User: My target is a zinc finger CGNR domain-containing protein from Bacillales, possibly just one domain of it. How does the starting nanobody sit on it?

Target: MEYYNELWFSFTFDLLNSYDPYYEEPERLDSPEQLNNLLQKYGVLCDETVALKELTAVRAYRDRLRDLIISGSDEQLGEFLTESELRSPLRPRLNAQGDGNFRYVYNPPDKNTGSLADRILAVCSRTLGRELTLYGRPRLKVCVSDPCREIFSDHSKNGLQRFCSKRCSTRYHVKKHRESQ

Starting nanobody: QVQLVESGGSLVQPGGSLRLSCAASGRSVSIYDFGWFRQAPGKEREFVAAIRGHGGSANYADSAKGRFTLSRDNTKNTVYLQMNSLKPDDTAVYYCAADLFTSNIDVPEHYEYWGQGTQVTVSS

In silico complex, binder last:
Amino acid sequence: MEYYNELWFSFTFDLLNSYDPYYEEPERLDSPEQLNNLLQKYGVLCDETVALKELTAVRAYRDRLRDLIISGSDEQLGEFLTESELRSPLRPRLNAQGDGNFRYVYNPPDKNTGSLADRILAVCSRTLGRELTLYGRPRLKVCVSDPCREIFSDHSKNGLQRFCSKRCSTRYHVKKHRESQ
Amino acid sequence: QVQLVESGGSLVQPGGSLRLSCAASGRSVSIYDFGWFRQAPGKEREFVAAIRGHGGSANYADSAKGRFTLSRDNTKNTVYLQMNSLKPDDTAVYYCAADLFTSNIDVPEHYEYWGQGTQVTVSS
Repeated sequence: MEYYNELWFSFTFDLLNSYDPYYEEPERLDSPEQLNNLLQKYGVLCDETVALKELTAVRAYRDRLRDLIISGSDEQLGEFLTESELRSPLRPRLNAQGDGNFRYVYNPPDKNTGSLADRILAVCSRTLGRELTLYGRPRLKVCVSDPCREIFSDHSKNGLQRFCSKRCSTRYHVKKHRESQ
Repeated sequence: QVQLVESGGSLVQPGGSLRLSCAASGRSVSIYDFGWFRQAPGKEREFVAAIRGHGGSANYADSAKGRFTLSRDNTKNTVYLQMNSLKPDDTAVYYCAADLFTSNIDVPEHYEYWGQGTQVTVSS
């Protein structure tokens, strides 16, 4: 069993959702400083300077990944996540849990193994791979509360979550009630 | 990694046609973006055409539009550039490039893997 890193989960989904045409300013990563702020928020690879080329690569990765989640085959998504992680592979550690059980913990790639962008890609790709293995492709969803297009992972018991948040659920149902009058 | 081998470059007459091939080998090459670039003597390397690995229609430089057609055969992991109505100005070494995802499809610095090139000569 692999250790579940909730900070990597949150970073990865905030990155995926850093572009949303619903908002007046749809691109939220429009400078290296904003990408740095996102890394700092979750403590991901935050001891490095973010250059414009790193931002450009990370945004291109996000955009391709969103397209694959929305319309790619399972095979295409799996191949992309695999190849993205291998650009700067994570470092596994096998940690004893104190009860005779063991878990794999993956450390971020070493600074000298690749660019900052490639190392961010490895973190995000491992995180999504873990979501897919735990919950499966059908639970990786896009919010249906127009105009929201956020990607989320459905962790509900029945797998029937349609909205990324309570706010989006409320907006959808209020709108549907008004339209029925 | 990914290795790229171009073929099909030759000497042709103006108005002629030529098909270039780029054979890709490596893991998961079917999901890569592919681009064709060219470099004439004394000039900088310039974009010709590219196709993305997912959801991708082909994109063309203005100089190629209407004359060149880019296609992709994932069963052979090969990308083809069909060049029609060739002109002396098309004379160049043509390079195939690939990347898992390109930031800008028409910028050569955004591609990680490159072939060795194939010479196309259009005689006047």

Reply: It lies against the target's helices. With each chain numbered sequentially, binder I31 in CDR1 and L100 and F101 in CDR3 gather around target F80. Binder R27, D33 and E112 form salt bridges with target E83, R64 and R87, respectively, while H54 in CDR2 hydrogen-bonds to target S71 and Q76. All structures and binding effects here are computed, and only experiments could confirm them.

User: What happens with R to T at position 27, I to R at 31, H to F at 54 and F to R at 101?

Reply: Together they are predicted to destabilize the complex, so the starting design remains the baseline, the best so far. No reliable pose emerges. Placing arginines where hydrophobic side chains met target F80 may be costly, but no mutation can be singled out.

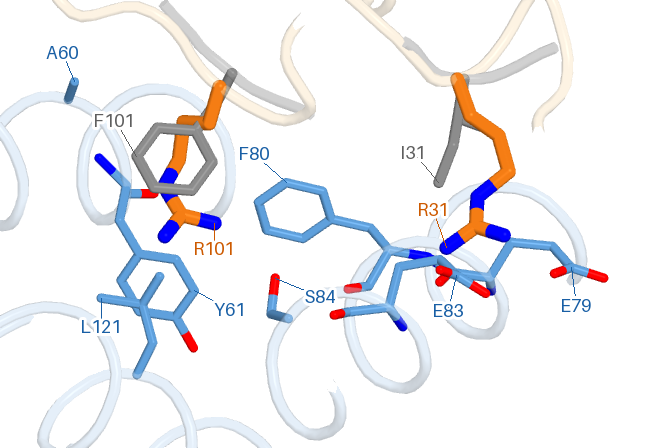
F to R at position 101 and I to R at 31 are overlaid on the earlier pose near target Y61, E79 and F80, with old side chains gray, new ones orange and target residues blue. Each close-up shows one of several predicted models, with close polar atoms joined by dashes; the text follows the consensus of the predictions, so the two can differ.

User: And H to F at position 110?

Reply: This is predicted to stabilize the complex and joins the baseline. The histidine had no consistent target contact, whereas phenylalanine rests against target T56, probably adding nonpolar contact area.

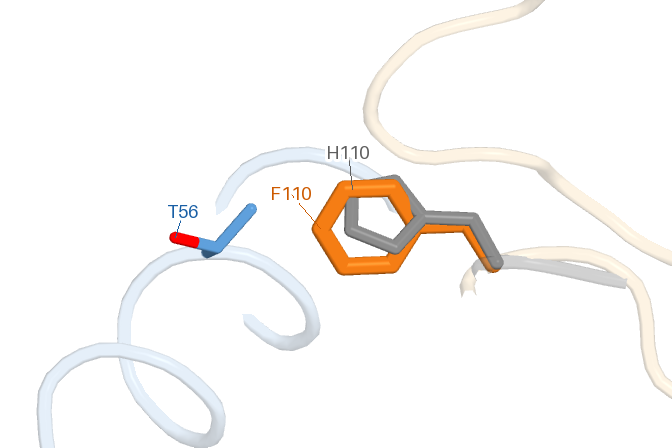
H to F at position 110 is shown with target T56.

User: What about S to A at position 103?

Reply: A more stable complex is predicted, so alanine is kept. Serine lay against target T56 and hydrogen-bonded to its backbone, while alanine only grazes T56 and A60. These contacts do not explain the gain.

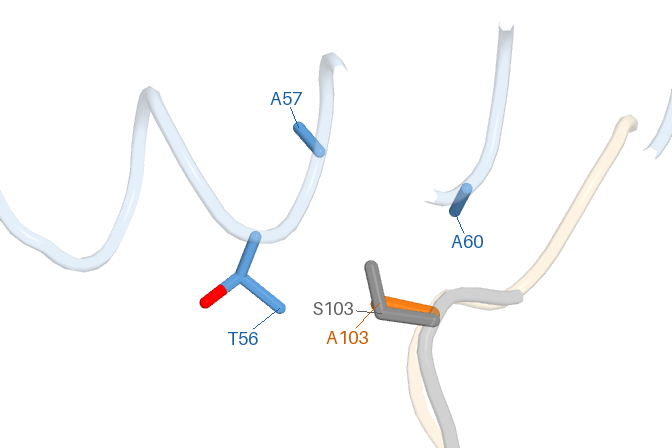
S to A at position 103 appears beside target T56, A57 and A60.

User: How does F to M at position 101 fare?

Reply: Predicted stability is about the same, and phenylalanine stays. Methionine keeps contact with target A60, Y61, F80 and L121, though not R64 or R87. A flexible hydrophobic chain apparently can replace the ring in this baseline.

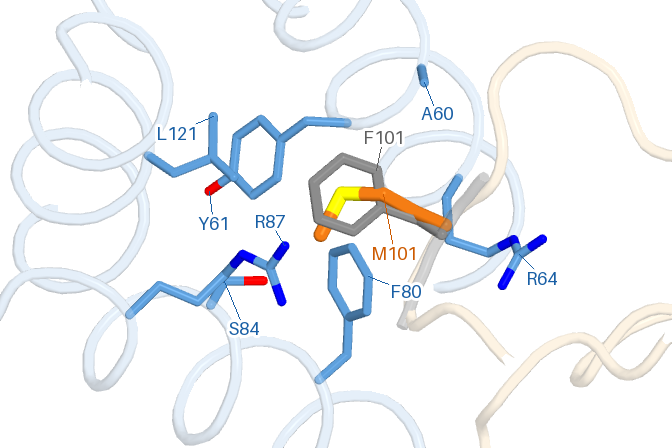
F to M at position 101 is drawn among target A60, Y61, F80 and L121.

User: Suppose we combine V to I at position 29, H to G at 54, T to A at 102 and F to D at 110?

Reply: That set is expected to destabilize the complex and is dropped. Glycine gives up the histidine's packing against target D67 and L68 and its hydrogen bond to S71, and aspartate loses target T56. Binder positions 29 and 102 make little or no contact either way. Binder F101 also loses target F80 and R87. The losses seem to outweigh gains elsewhere, including a salt bridge from binder D99 to target R87.

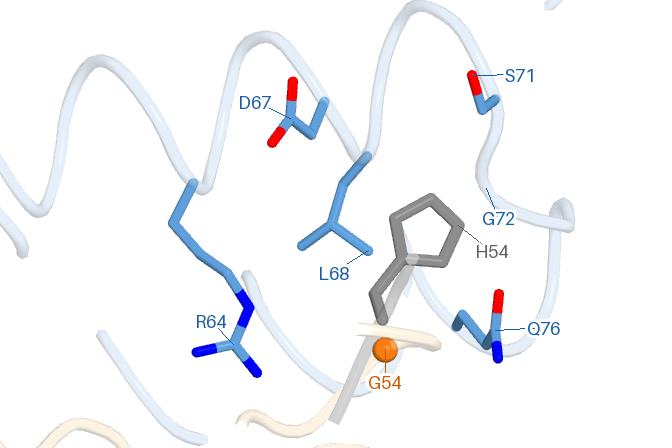
H to G at position 54 is shown near target D67, L68, S71 and Q76.

User: What of S to F at position 30, L to I at 100, F to D at 101 and F to Y at 110?

Reply: Strong destabilization is predicted, with no dependable pose, so the baseline holds. Burying aspartate in the hydrophobic site of binder F101 is a plausible cause, although this trial does not isolate it.

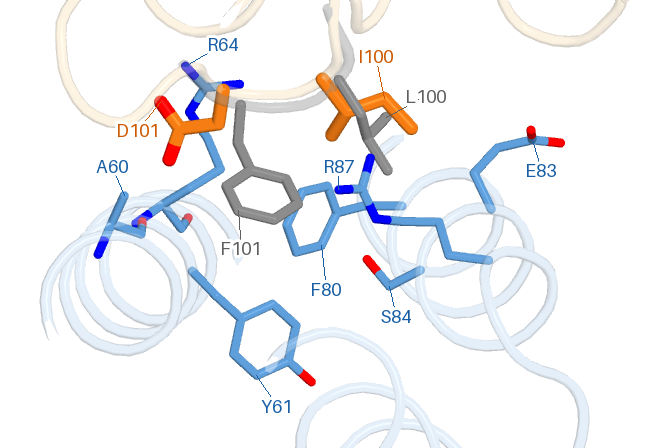
F to D at position 101 and L to I at 100 are overlaid on the earlier pose near target Y61, R64 and F80.

User: And S to R at position 30, D to E at 99, D to R at 106 and E to A at 112?

Reply: These are predicted to stabilize the complex, and all four carry forward. Binder R30 forms a salt bridge with target E79, which serine only brushed. The bridge to target R87 passes from binder E112 to E99, perhaps because glutamate reaches farther than aspartate. Position 106 has no lasting contact before or after. The credit belongs to the group.

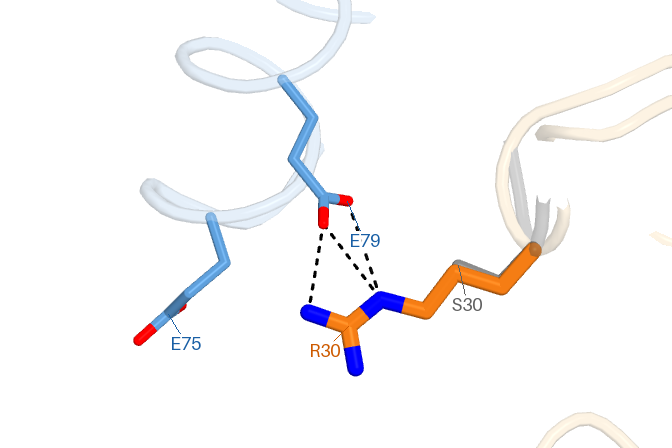
S to R at position 30 appears with target E75 and E79.

User: What does F to M at position 101 do on this baseline?

Reply: Here it is predicted to destabilize the complex greatly and is discarded. Phenylalanine contacted target A60, Y61, R64, F80 and L121, while the methionine variant cannot be placed with confidence. Tolerance for methionine seems to depend on the surrounding sequence, for reasons the contacts do not reveal.

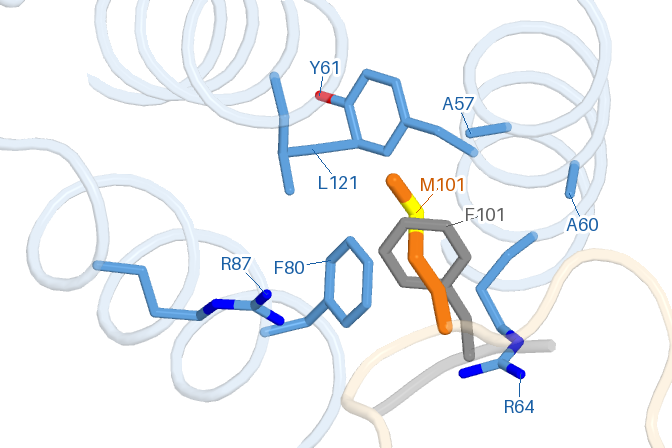
F to M at position 101 is shown amid target Y61, R64, F80 and L121.

User: How about R to S at position 30, D to T at 33, R to V at 52 and L to V at 100?

Reply: The modelled complex is much less stable, so none is kept. Its pose is uncertain, but the mutations remove the charges that paired with target E79 and R64 and shorten the leucine lying against F80 and E83. Any relief of repulsion between binder R52 and target R64 appears insufficient.

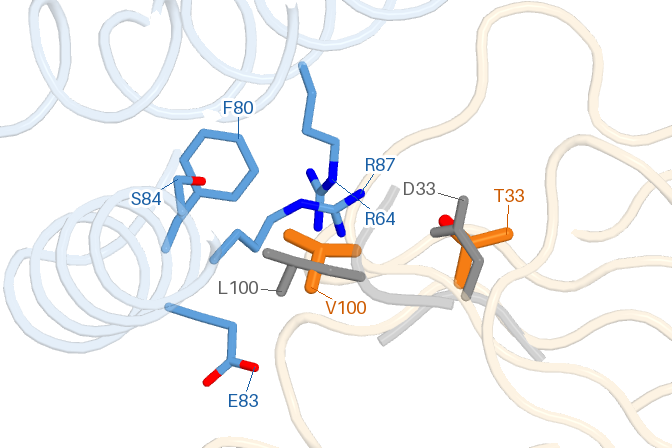
L to V at position 100 and D to T at 33 are drawn with target R64, F80 and E83.

User: What follows from N to D at position 104?

Reply: Stabilization is predicted, and aspartate enters the baseline. Neither residue touches the target consistently, and binder H54 loses its hydrogen bond to the backbone of target D67 and its packing against S71. The contacts leave this improvement unexplained.

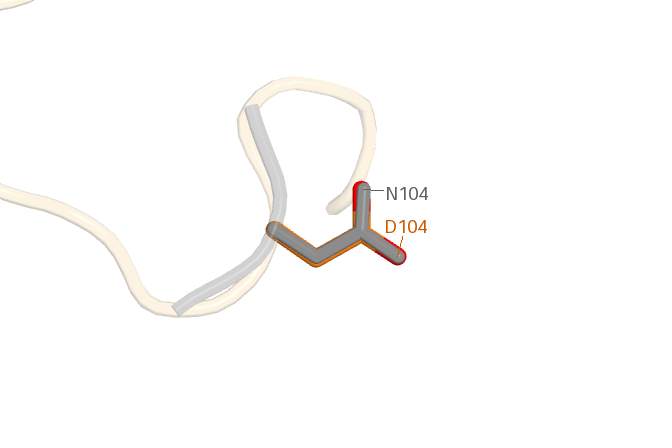
N to D at position 104 is shown with no target residue close enough to draw.

User: And E to F at position 99?

Reply: This mutation is predicted to destabilize the complex sharply, so glutamate stays. The ring lies against target R87 but cannot form the salt bridge, and binder H54 regaining its hydrogen bond to target D67 does not compensate. Charge pairing probably matters here, especially with binder E112 gone.

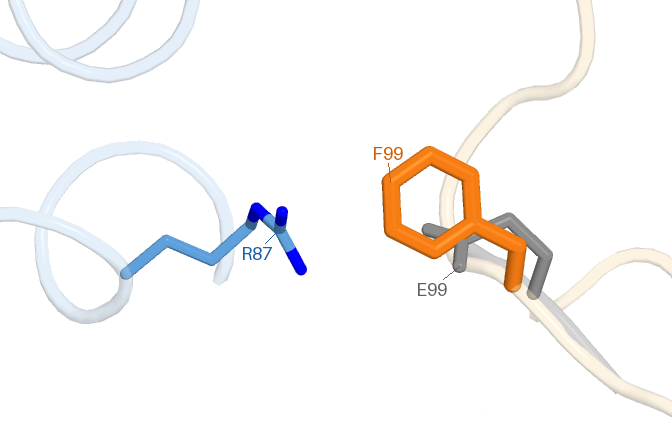
E to F at position 99 appears beside target R87.

User: What about S to T at position 57?

Reply: Computed stability hardly moves, and serine is retained. Neither side chain engages the target steadily. Binder H54 recovers its hydrogen bond to target D67 and its packing against S71, without evident benefit.

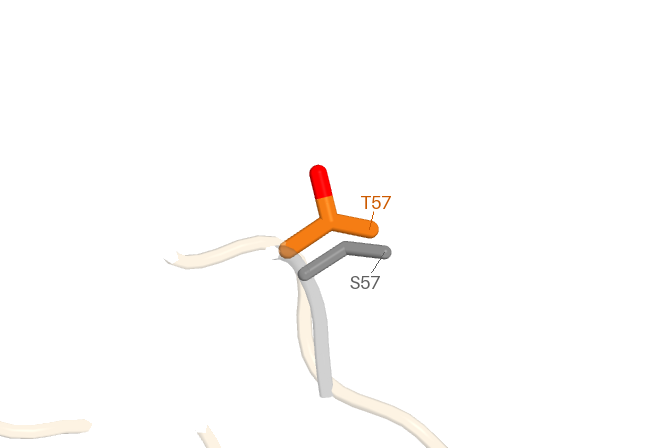
S to T at position 57 is shown with no target residue within drawing range.

User: Suppose a trial combines I to L at position 31, R to N at 52, L to I at 100 and F to L at 101?

Reply: They are predicted to destabilize the complex severely, leaving no trustworthy pose, and the baseline stands. Binder I31, L100 and F101 all touched target F80, and their replacements remain hydrophobic, so shape may matter as well. The mutation of binder R52, near target R64, could also contribute.

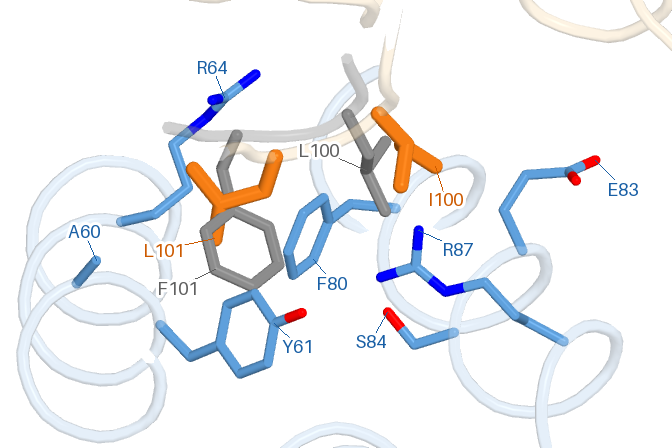
F to L at position 101 and L to I at 100 are overlaid on the earlier pose near target Y61, F80 and E83.

User: How does Y to F at position 32 turn out?

Reply: It is predicted to be roughly neutral and is not adopted. Tyrosine hydrogen-bonded to target E83 in the starting design but only skims it in this baseline, and phenylalanine makes no regular contact. The hydroxyl seems dispensable here.

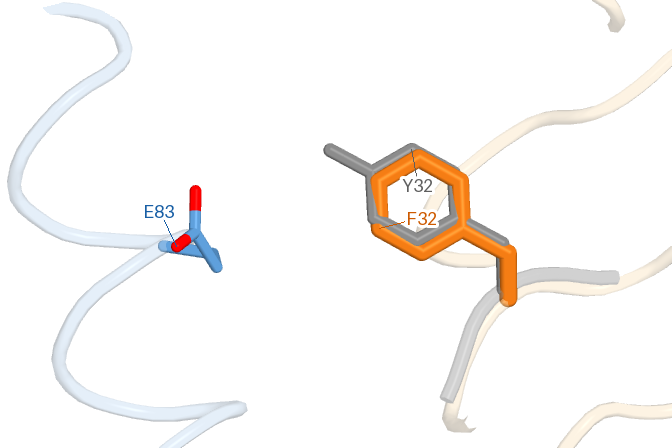
Y to F at position 32 is drawn with target E83.

User: And R to K at position 30?

Reply: Expected stability is essentially unchanged, so arginine remains. Lysine keeps the positive charge but only brushes target E79, suggesting that the direct salt bridge is not essential.

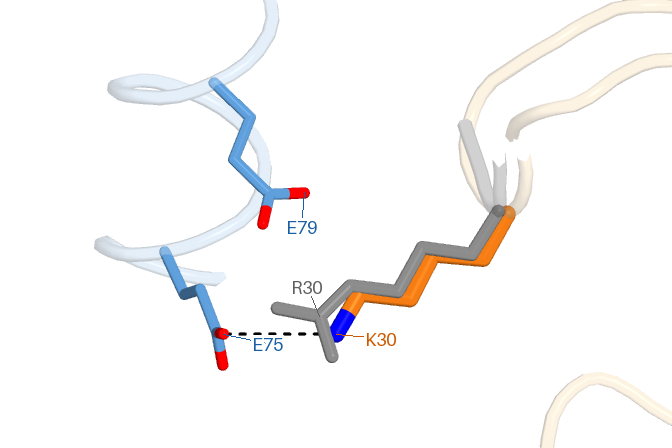
R to K at position 30 appears near target E75 and E79.

User: Which design comes out best overall?

Reply: The one carrying R30, E99, A103, D104, R106, F110 and A112. Its complex is predicted to be far more stable than the starting one, with moderate confidence in the modelled interface.

Final nanobody: QVQLVESGGSLVQPGGSLRLSCAASGRSVRIYDFGWFRQAPGKEREFVAAIRGHGGSANYADSAKGRFTLSRDNTKNTVYLQMNSLKPDDTAVYYCAAELFTADIRVPEFYAYWGQGTQVTVSS

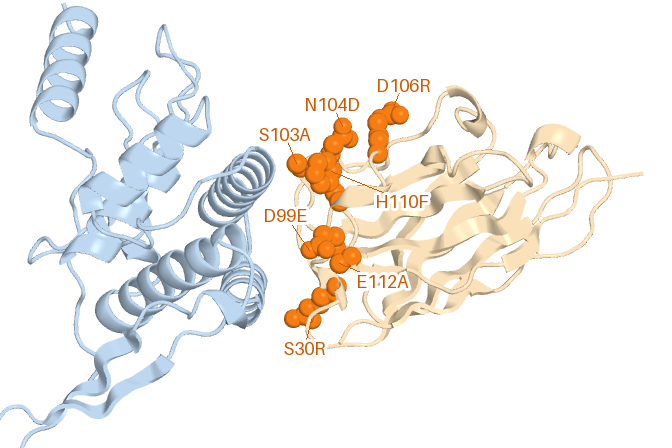
The whole final complex shows the target in pale blue and the binder in pale orange, with side chains that differ from the start as orange spheres.

User: So what does this target want from a binder?

Reply: The predictions favor a hydrophobic center of binder I31, L100 and F101 around target F80, with the ring at 101 also reaching target A60, Y61 and L121. Around it they favor complementary charges: acidic binder residues at 33 and 99 for target R64 and R87, and basic ones at 27 and 30 for target E83 and E79. Among these, the single-mutation evidence is strongest for E99. Binder H54 supplies hydrogen bonds, F110 adds packing against target T56, and A103 and D104 help for unclear reasons.

They argue against replacing the charge at 99 with a ring, or relying on methionine at 101. Charging or reshaping the hydrophobic center and removing the side chain at 54 also look unfavorable, though those mutations appear only in combinations.